Engineer: The target is flagellar assembly factor FliW: MMIETSRFGSIAVSENDIITFPEGMLGFSKIDQYVLVERADDSLFVWLQALKKPTVAFPLLEPQILERNYRVEMMDEDFKMIRLKDLKHAKVFSIITIPTDPSKMTANLKAPVVINVKGRMAKQVILHNQEYPIRKAIFSELQQYCLSAERTIFPTEESSSYHAIPISEQGINQARKISENL

The starting minibinder is: MKLTEENRQELLVIARNLRKAVDEMDDLSPDEKERFFLKILREAGPAYPPAEIVDQFIEWLVSQ

The predicted pose of the binder on its target:
């Protein structure tokens, strides 16, 4: 099917791309269906795009890019909500806030998005027992990430070459992109 | 959609602030600063205008 987005234009989405948030995102509790969207070439973020709300999308980075020893601790109720058996079957993302001055962008390390890869169910989890910041400044970490990724260049063809990506351990791995450039 | 003069002016404010922040970074070559500047502007720009307009702005900016 095709969905309309305010940031990325029209995006083709298959049923296997859809991720269900039974409780929605914090502040967006009535929106329960999202898709991951990424620029086709040399992407920086993975975007969590609401399926039915063109203007709602959240930029995501894997927190291991931002905090080397990042750890998630989830309560049993969180595991049950997204039908997750063990964290090794999940992907974890930090939500990025991009202000009008992008050099001041921050990551929310206290409330990550946890996605059950196999079940395609997810929630935003507040880490009450860990002392992670809600607004970690990340500009210097982004510098290191971007420069290790090498190459590229402006897109010279399609000016909006974003596409839906499936959630899988092989399909999304921002931290691996850094090591593969060695 | 086409880049308007209003969009261009709004994006220029953002680009100037970002350029200043990137230029203040230590231990980067001029080429590294330019690559980082353009990557951030392209993908971490404002939610409006849409990505297509930001791409057109970057094409215009580089051609200056």
């Amino acid at each position: 099917m095709m969905i309309e987005t305010s940031r990325f234009g029209s995006i083709a989405v298959s049923e296997n791309d859809i991720i269900t948030f039974p409780e929605g995102m914090l502040g967006f509790s009535k929106i329960d269906q999202y898709v991951l969207v990424e620029r086709a070439d040399d992407s920086l973020f993975v975007w969590l795009q609401a399926l039915k709300k063109p203007t709602v999308a959240f930029p995501l980075l894997e927190p291991q890019i931002l905090e080397r020893n990042y750890r998630v601790e989830m309560m049993d109720e969180d595991f049950k909500m997204i039908r997750l058996k063990d964290l090794k079957h999940a992907k974890v993302f930090s939500i990025i806030t991009i202000p009008t001055d992008p050099s001041k962008m921050t990551a929310n390390l206290k409330a990550p998005v946890v996605i059950n890869v196999k079940g395609r169910m997810a929630k935003q989890v507040i880490l009450h027992n860990q002392e992670y910041p809600i607004r970690k400044a990340i500009f210097s970490e982004l510098q290191q990430y971007c420069l290790s990724a090498e190459r590229t260049i402006f897109p010279t063809e399609e000016s909006s070459s974003y596409h839906a990506i499936p959630i899988s351990e092989q399909g999304i791995n921002q931290a691996r992109k850094i090591s593969e450039n060695l | 959609m086409k880049l308007t003069e209003e969009n261009r002016q709004e994006l220029l404010v953002i680009a100037r602030n970002l350029r200043k922040a990137v230029d203040e970074m230590d231990d980067l070559s001029p080429d590294e600063k330019e690559r980082f500047f353009l990557k951030i502007l392209r993908e971490a720009g404002p939610a409006y205008p849409p990505a297509e307009i930001v791409d057109q702005f970057i094409e215009w900016l580089v051609s200056q």

Analyst: All structures and binding outcomes here are computed, not measured.

Engineer: Should I expect the binder substitutions L18I/F36R to boost binding?

Analyst: No, expect a steep decline. In the parent sequence, both residues touch target F139, and F36 also meets target L142, Q143 and C146. The variant cannot be placed reliably. Burying arginine in this largely nonpolar patch is a plausible cause, though L18I may contribute.

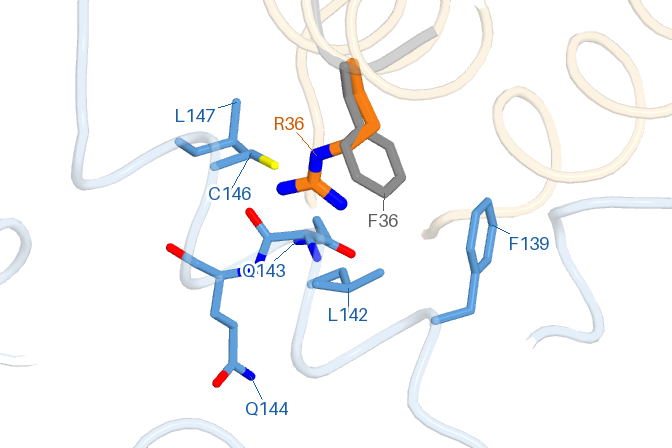
F36R, laid onto the parent's pose near target F139, L142 and C146, with the old side chain gray, the new one orange and target residues blue. The close-ups each come from a single predicted structure, whose polar contacts are dashed; only those that persist from model to model count as bonds in the text.

Engineer: Does M25S/E34R/V62P tend to improve or spoil binding?

Analyst: It tends to spoil predicted binding. Binder M25 rests against target F139 and Q143, whereas serine only grazes Q143. Position 34 makes no lasting contact either way. Proline may distort binder helix 3, and both position 62 and binder L38 lose target F154.

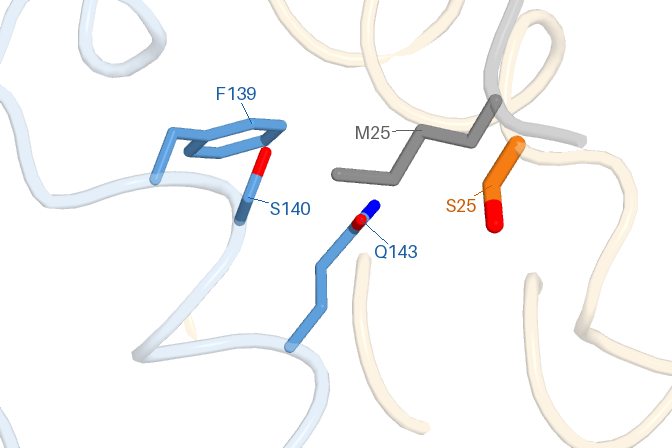
M25S beside target F139, S140 and Q143.

Engineer: Does I40L/E52H improve binding, or is it a liability?

Analyst: It's a predicted liability. Binder position 40 shifts from target L142 to F139, position 52 loses a faint touch on target S160, and binder L38 leaves target F154. Leucine and isoleucine are the same size, so branching may matter, but I40L isn't isolated.

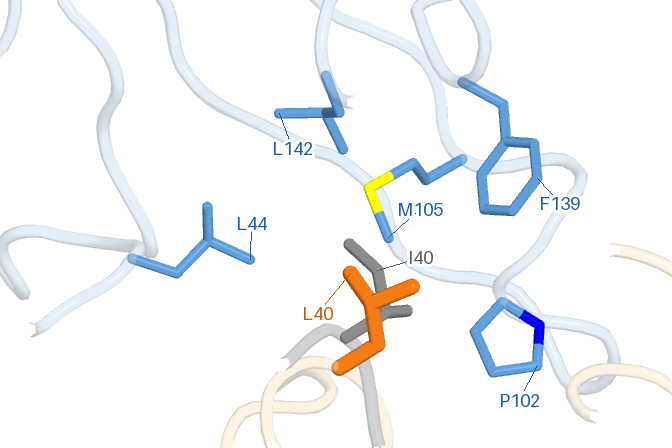
I40L among target L44, M105, F139 and L142.

Engineer: Give me a call on R42G/A44H/D55E: keep, cut, or indifferent?

Analyst: Cut; modelled binding worsens sharply, with no dependable pose. In the parent sequence, R42 and D55 form salt bridges with target D42 and R39 respectively, while A44 nestles against target F45 and I98. Glycine cannot make that bridge, and histidine may crowd the nonpolar site.

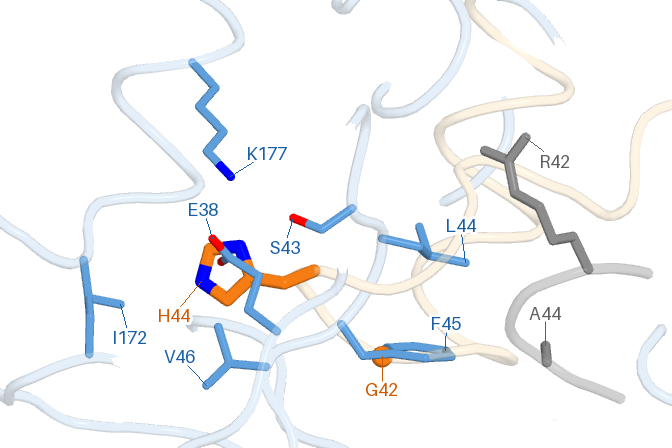
R42G/A44H, laid onto the parent's pose, with target S43, L44 and F45.

Engineer: Tell me what I14G/R42H/A47G does to affinity.

Analyst: It lowers predicted affinity. Binder position 14 loses most of its contact with target P102, and position 47 stops brushing target R7. Binder H42 hydrogen-bonds to target R39 but gives up arginine's links to target D42 and I153. New contacts elsewhere apparently don't compensate, and the glycines may loosen their helices.

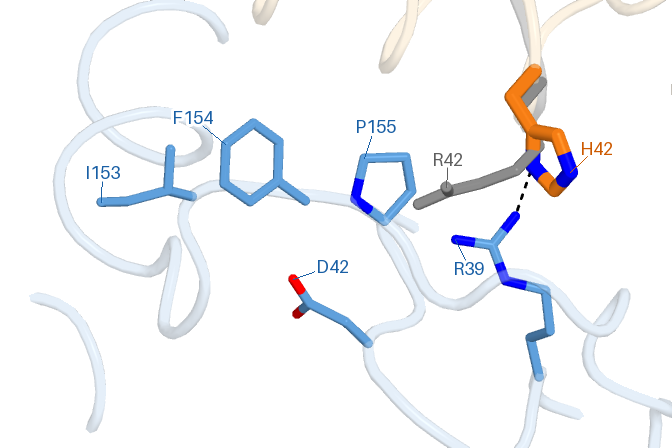
R42H near target R39, D42 and I153.

Engineer: Label R35F/K39Y/E43M as gain, loss, or neutral for binding.

Analyst: A large predicted loss. In the parent's helix 2, R35 skims target L147 and R151, K39 pairs with target D42, and E43 hydrogen-bonds to the backbone of target L44. Removing all these charges may disrupt that arrangement, but without a trustworthy pose, no single substitution takes the blame.

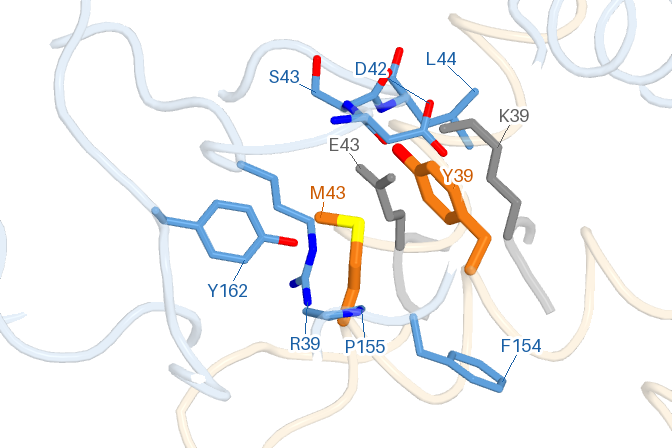
K39Y/E43M, laid onto the parent's pose, near target R39, D42 and L44.

Engineer: Should I expect F36L/D55L to boost binding?

Analyst: No, expect a decline. Binder L36 keeps target Q143 and C146 but no longer reaches F139 or L142, suggesting that the larger aromatic ring fills this patch better. Binder L55 also forfeits the salt bridge to target R39, so either substitution could be responsible.

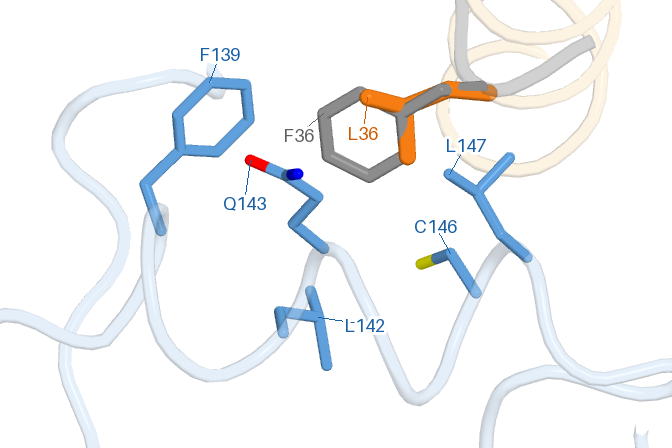
F36L beside target F139, L142, Q143 and C146.

Engineer: Does E43T/A47D tend to improve or spoil binding?

Analyst: It seems to do neither in the predictions, so the parent sequence stays. Binder T43 still touches target L44 but loses the backbone hydrogen bond, and position 47 loses its light contact with target R7. Elsewhere, binder N17 and I40 pick up target D101 and M105 respectively, perhaps offsetting the losses.

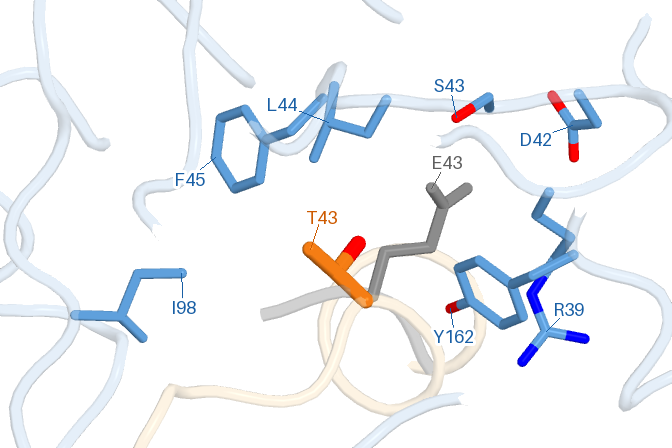
E43T near target R39, S43 and L44.

Engineer: Does V13K/P46V improve binding, or is it a liability?

Analyst: It improves predicted binding and becomes the parent sequence. Binder V46, in helix 2, keeps the backbone hydrogen bond to target R7 and adds packing against target F8 and W47, aromatic partners that suit a nonpolar side chain. Binder position 13 has no lasting contact either way, making valine the likelier contributor, though it isn't isolated.

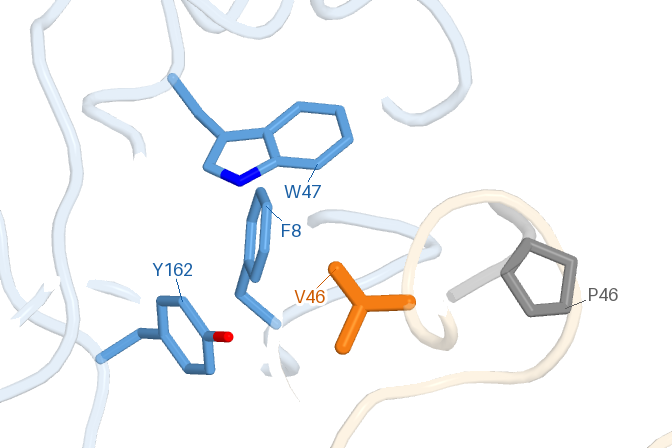
P46V, with the earlier binder laid onto the variant's pose, near target F8, W47 and Y162.

Engineer: Give me a call on M25S/G45A: keep, cut, or indifferent?

Analyst: Cut; computed binding worsens. Binder loop position 25 trades packing on target F139 and Q143 for a hydrogen bond to Q143. Position 45 stays out of steady contact. The trade may be a poor one, or the binder's backbone may prefer glycine at 45.

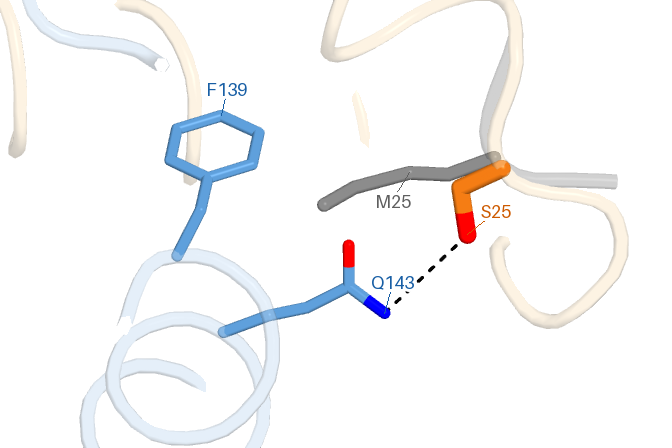
M25S beside target F139 and Q143.

Engineer: Tell me what M25S/K39Y/A44V does to affinity.

Analyst: It raises predicted affinity, and all three substitutions enter the parent sequence. Binder Y39 gives up lysine's salt bridge but hydrogen-bonds to the backbone of target D42 and L44, and lies against L44, C146 and I153. Binder V44 keeps target I98 and P102 and adds M105, while binder S25 only grazes target Q143. Fuller nonpolar packing may outweigh the losses, which include binder D55's salt bridge. M25S and K39Y also appear in losing variants, so the accompanying substitutions evidently matter.

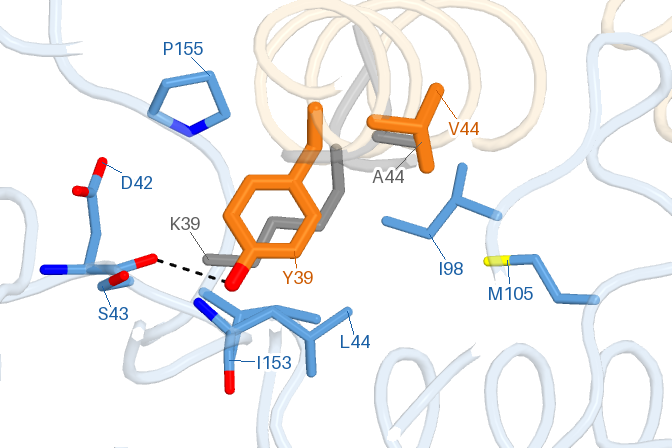
K39Y/A44V among target D42, L44, I98, M105 and I153.

Engineer: Label R19Q/D26P/D31E as gain, loss, or neutral.

Analyst: Neutral for predicted binding, and not carried forward. None of these binder positions holds a target contact before or after. Binder S25 gains a hydrogen bond to target Q143, with no evident benefit.

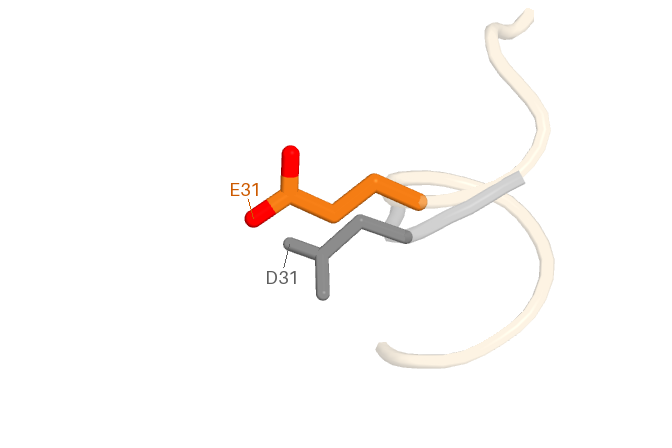
D31E, with no target residue close enough to draw.

Engineer: Should I expect K2E/S63R to boost binding?

Analyst: No, expect a decline. These positions lie near the binder's ends, and neither the old nor the new residues engage the target consistently. The contacts don't explain this result.

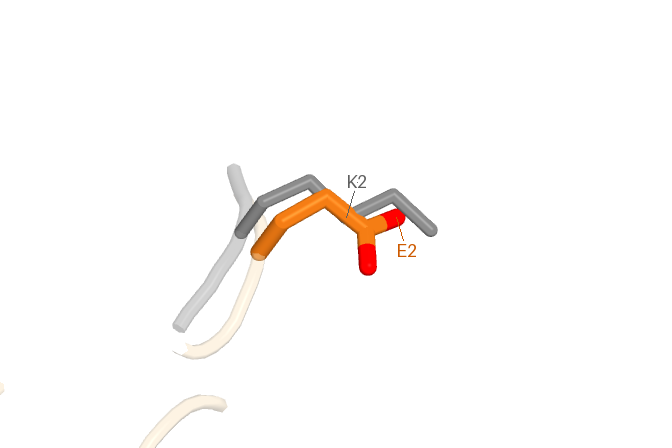
K2E, with no target residue close enough to draw.

Engineer: Does A21L/Y39I/V46M tend to improve or spoil binding?

Analyst: It spoils predicted binding badly, leaving the pose uncertain. In the parent sequence, A21 meets target F139, V46 meets target F8 and W47, and Y39 bonds to the target backbone at D42 and L44. Isoleucine lacks tyrosine's reach and hydroxyl, while leucine and methionine may overfill sites that suit smaller residues.

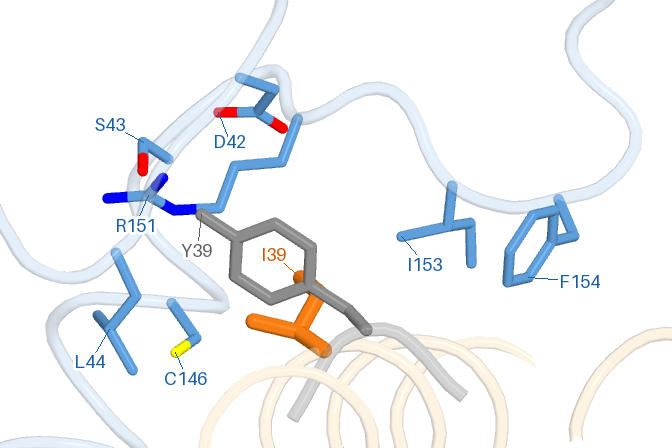
Y39I with target D42, L44, C146 and I153.

Engineer: Does E43R/V44N/D55N improve binding, or is it a liability?

Analyst: It's a severe predicted liability, and no reliable pose emerges. Binder E43 now forms a salt bridge with target R39 and hydrogen bonds to the backbone of target L44 and F45. Arginine would probably repel R39 and lose those bonds. V44N puts a polar amide where valine meets nonpolar target I98, P102 and M105. Binder D55 only brushes target S159, so its replacement may matter less.

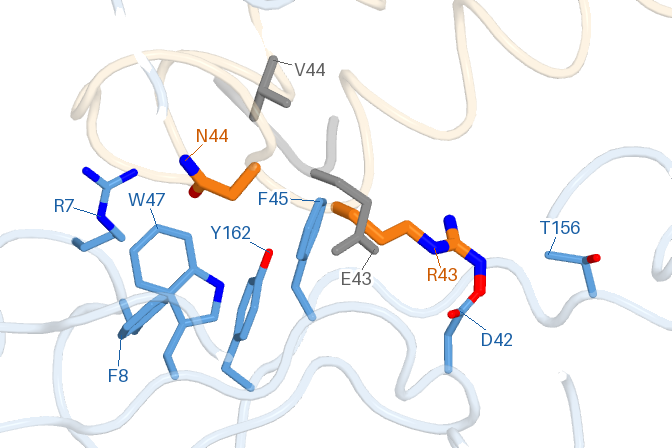
E43R/V44N with target R7, F8, D42, F45 and W47.

Engineer: Give me a call on I14Y/R42M: keep, cut, or indifferent?

Analyst: Cut; expected binding falls steeply, and the binder's placement becomes unclear. Binder I14 fits against target T100 and P102, where tyrosine may be too bulky. Binder R42 lies against target R39 despite their shared positive charge. Any relief from removing that charge doesn't rescue this pair.

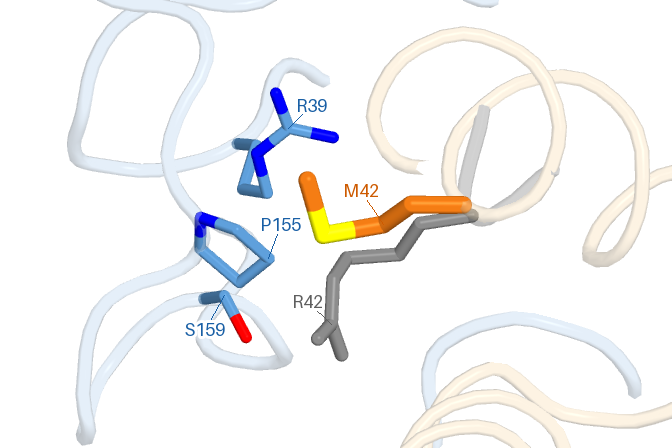
R42M with target R39, P155 and S159.

Engineer: Tell me what N7A/P49Q does to affinity.

Analyst: It raises computed affinity, and both substitutions are kept. Neither position has a steady target contact before or after. Elsewhere, binder Y48 gains packing on target I98, while binder P50 leaves target R7. Alanine may stabilize helix 1, and removing the loop proline may let Y48 settle, but the contacts offer no direct explanation.

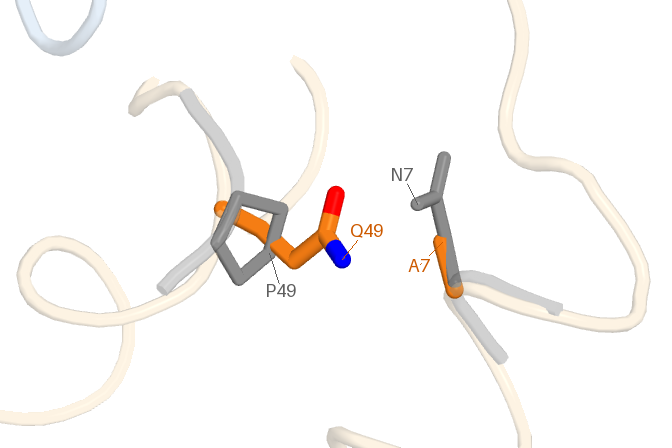
N7A/P49Q, with no target residue close enough to draw.

Engineer: Which design is best overall?

Analyst: The one carrying N7A/V13K/M25S/K39Y/A44V/P46V/P49Q, which has a confidently modelled interface and is predicted to bind far better than the start. Its sequence is: MKLTEEARQELLKIARNLRKAVDESDDLSPDEKERFFLYILREVGVAYQPAEIVDQFIEWLVSQ

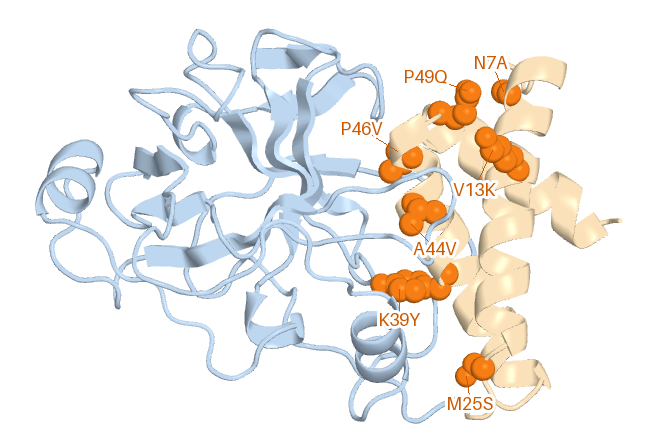
The whole final complex, with the target pale blue, the binder pale orange and side chains that differ from the start as orange spheres.

Engineer: What does this target want from a binder?

Analyst: The predictions favor an interface carried mainly by binder helix 2, though each preference is inferred from grouped substitutions. They favor aromatic F36 against target F139, Q143 and C146, and tyrosine at 39, combining packing with hydrogen bonds to the target backbone. Compact nonpolar residues suit binder position 44, facing target I98, P102 and M105, and position 46, facing target F8 and W47. Binder E43 complements target R39 and the backbone of L44 and F45, although threonine is tolerated in one variant. Every variant replacing binder R42 fares worse.

Around that core, binder I14, L18 and A21 supply nonpolar cover for target P102 and F139, binder Y48 engages the target loop from I98 to T100, and the backbones of binder V46 and A51 hold target R7.

The predictions argue against charged or polar residues at binder positions 36 and 44, a positive charge at 43, extra bulk at 14 and 21, and glycine or proline in place of helical residues that touch the target.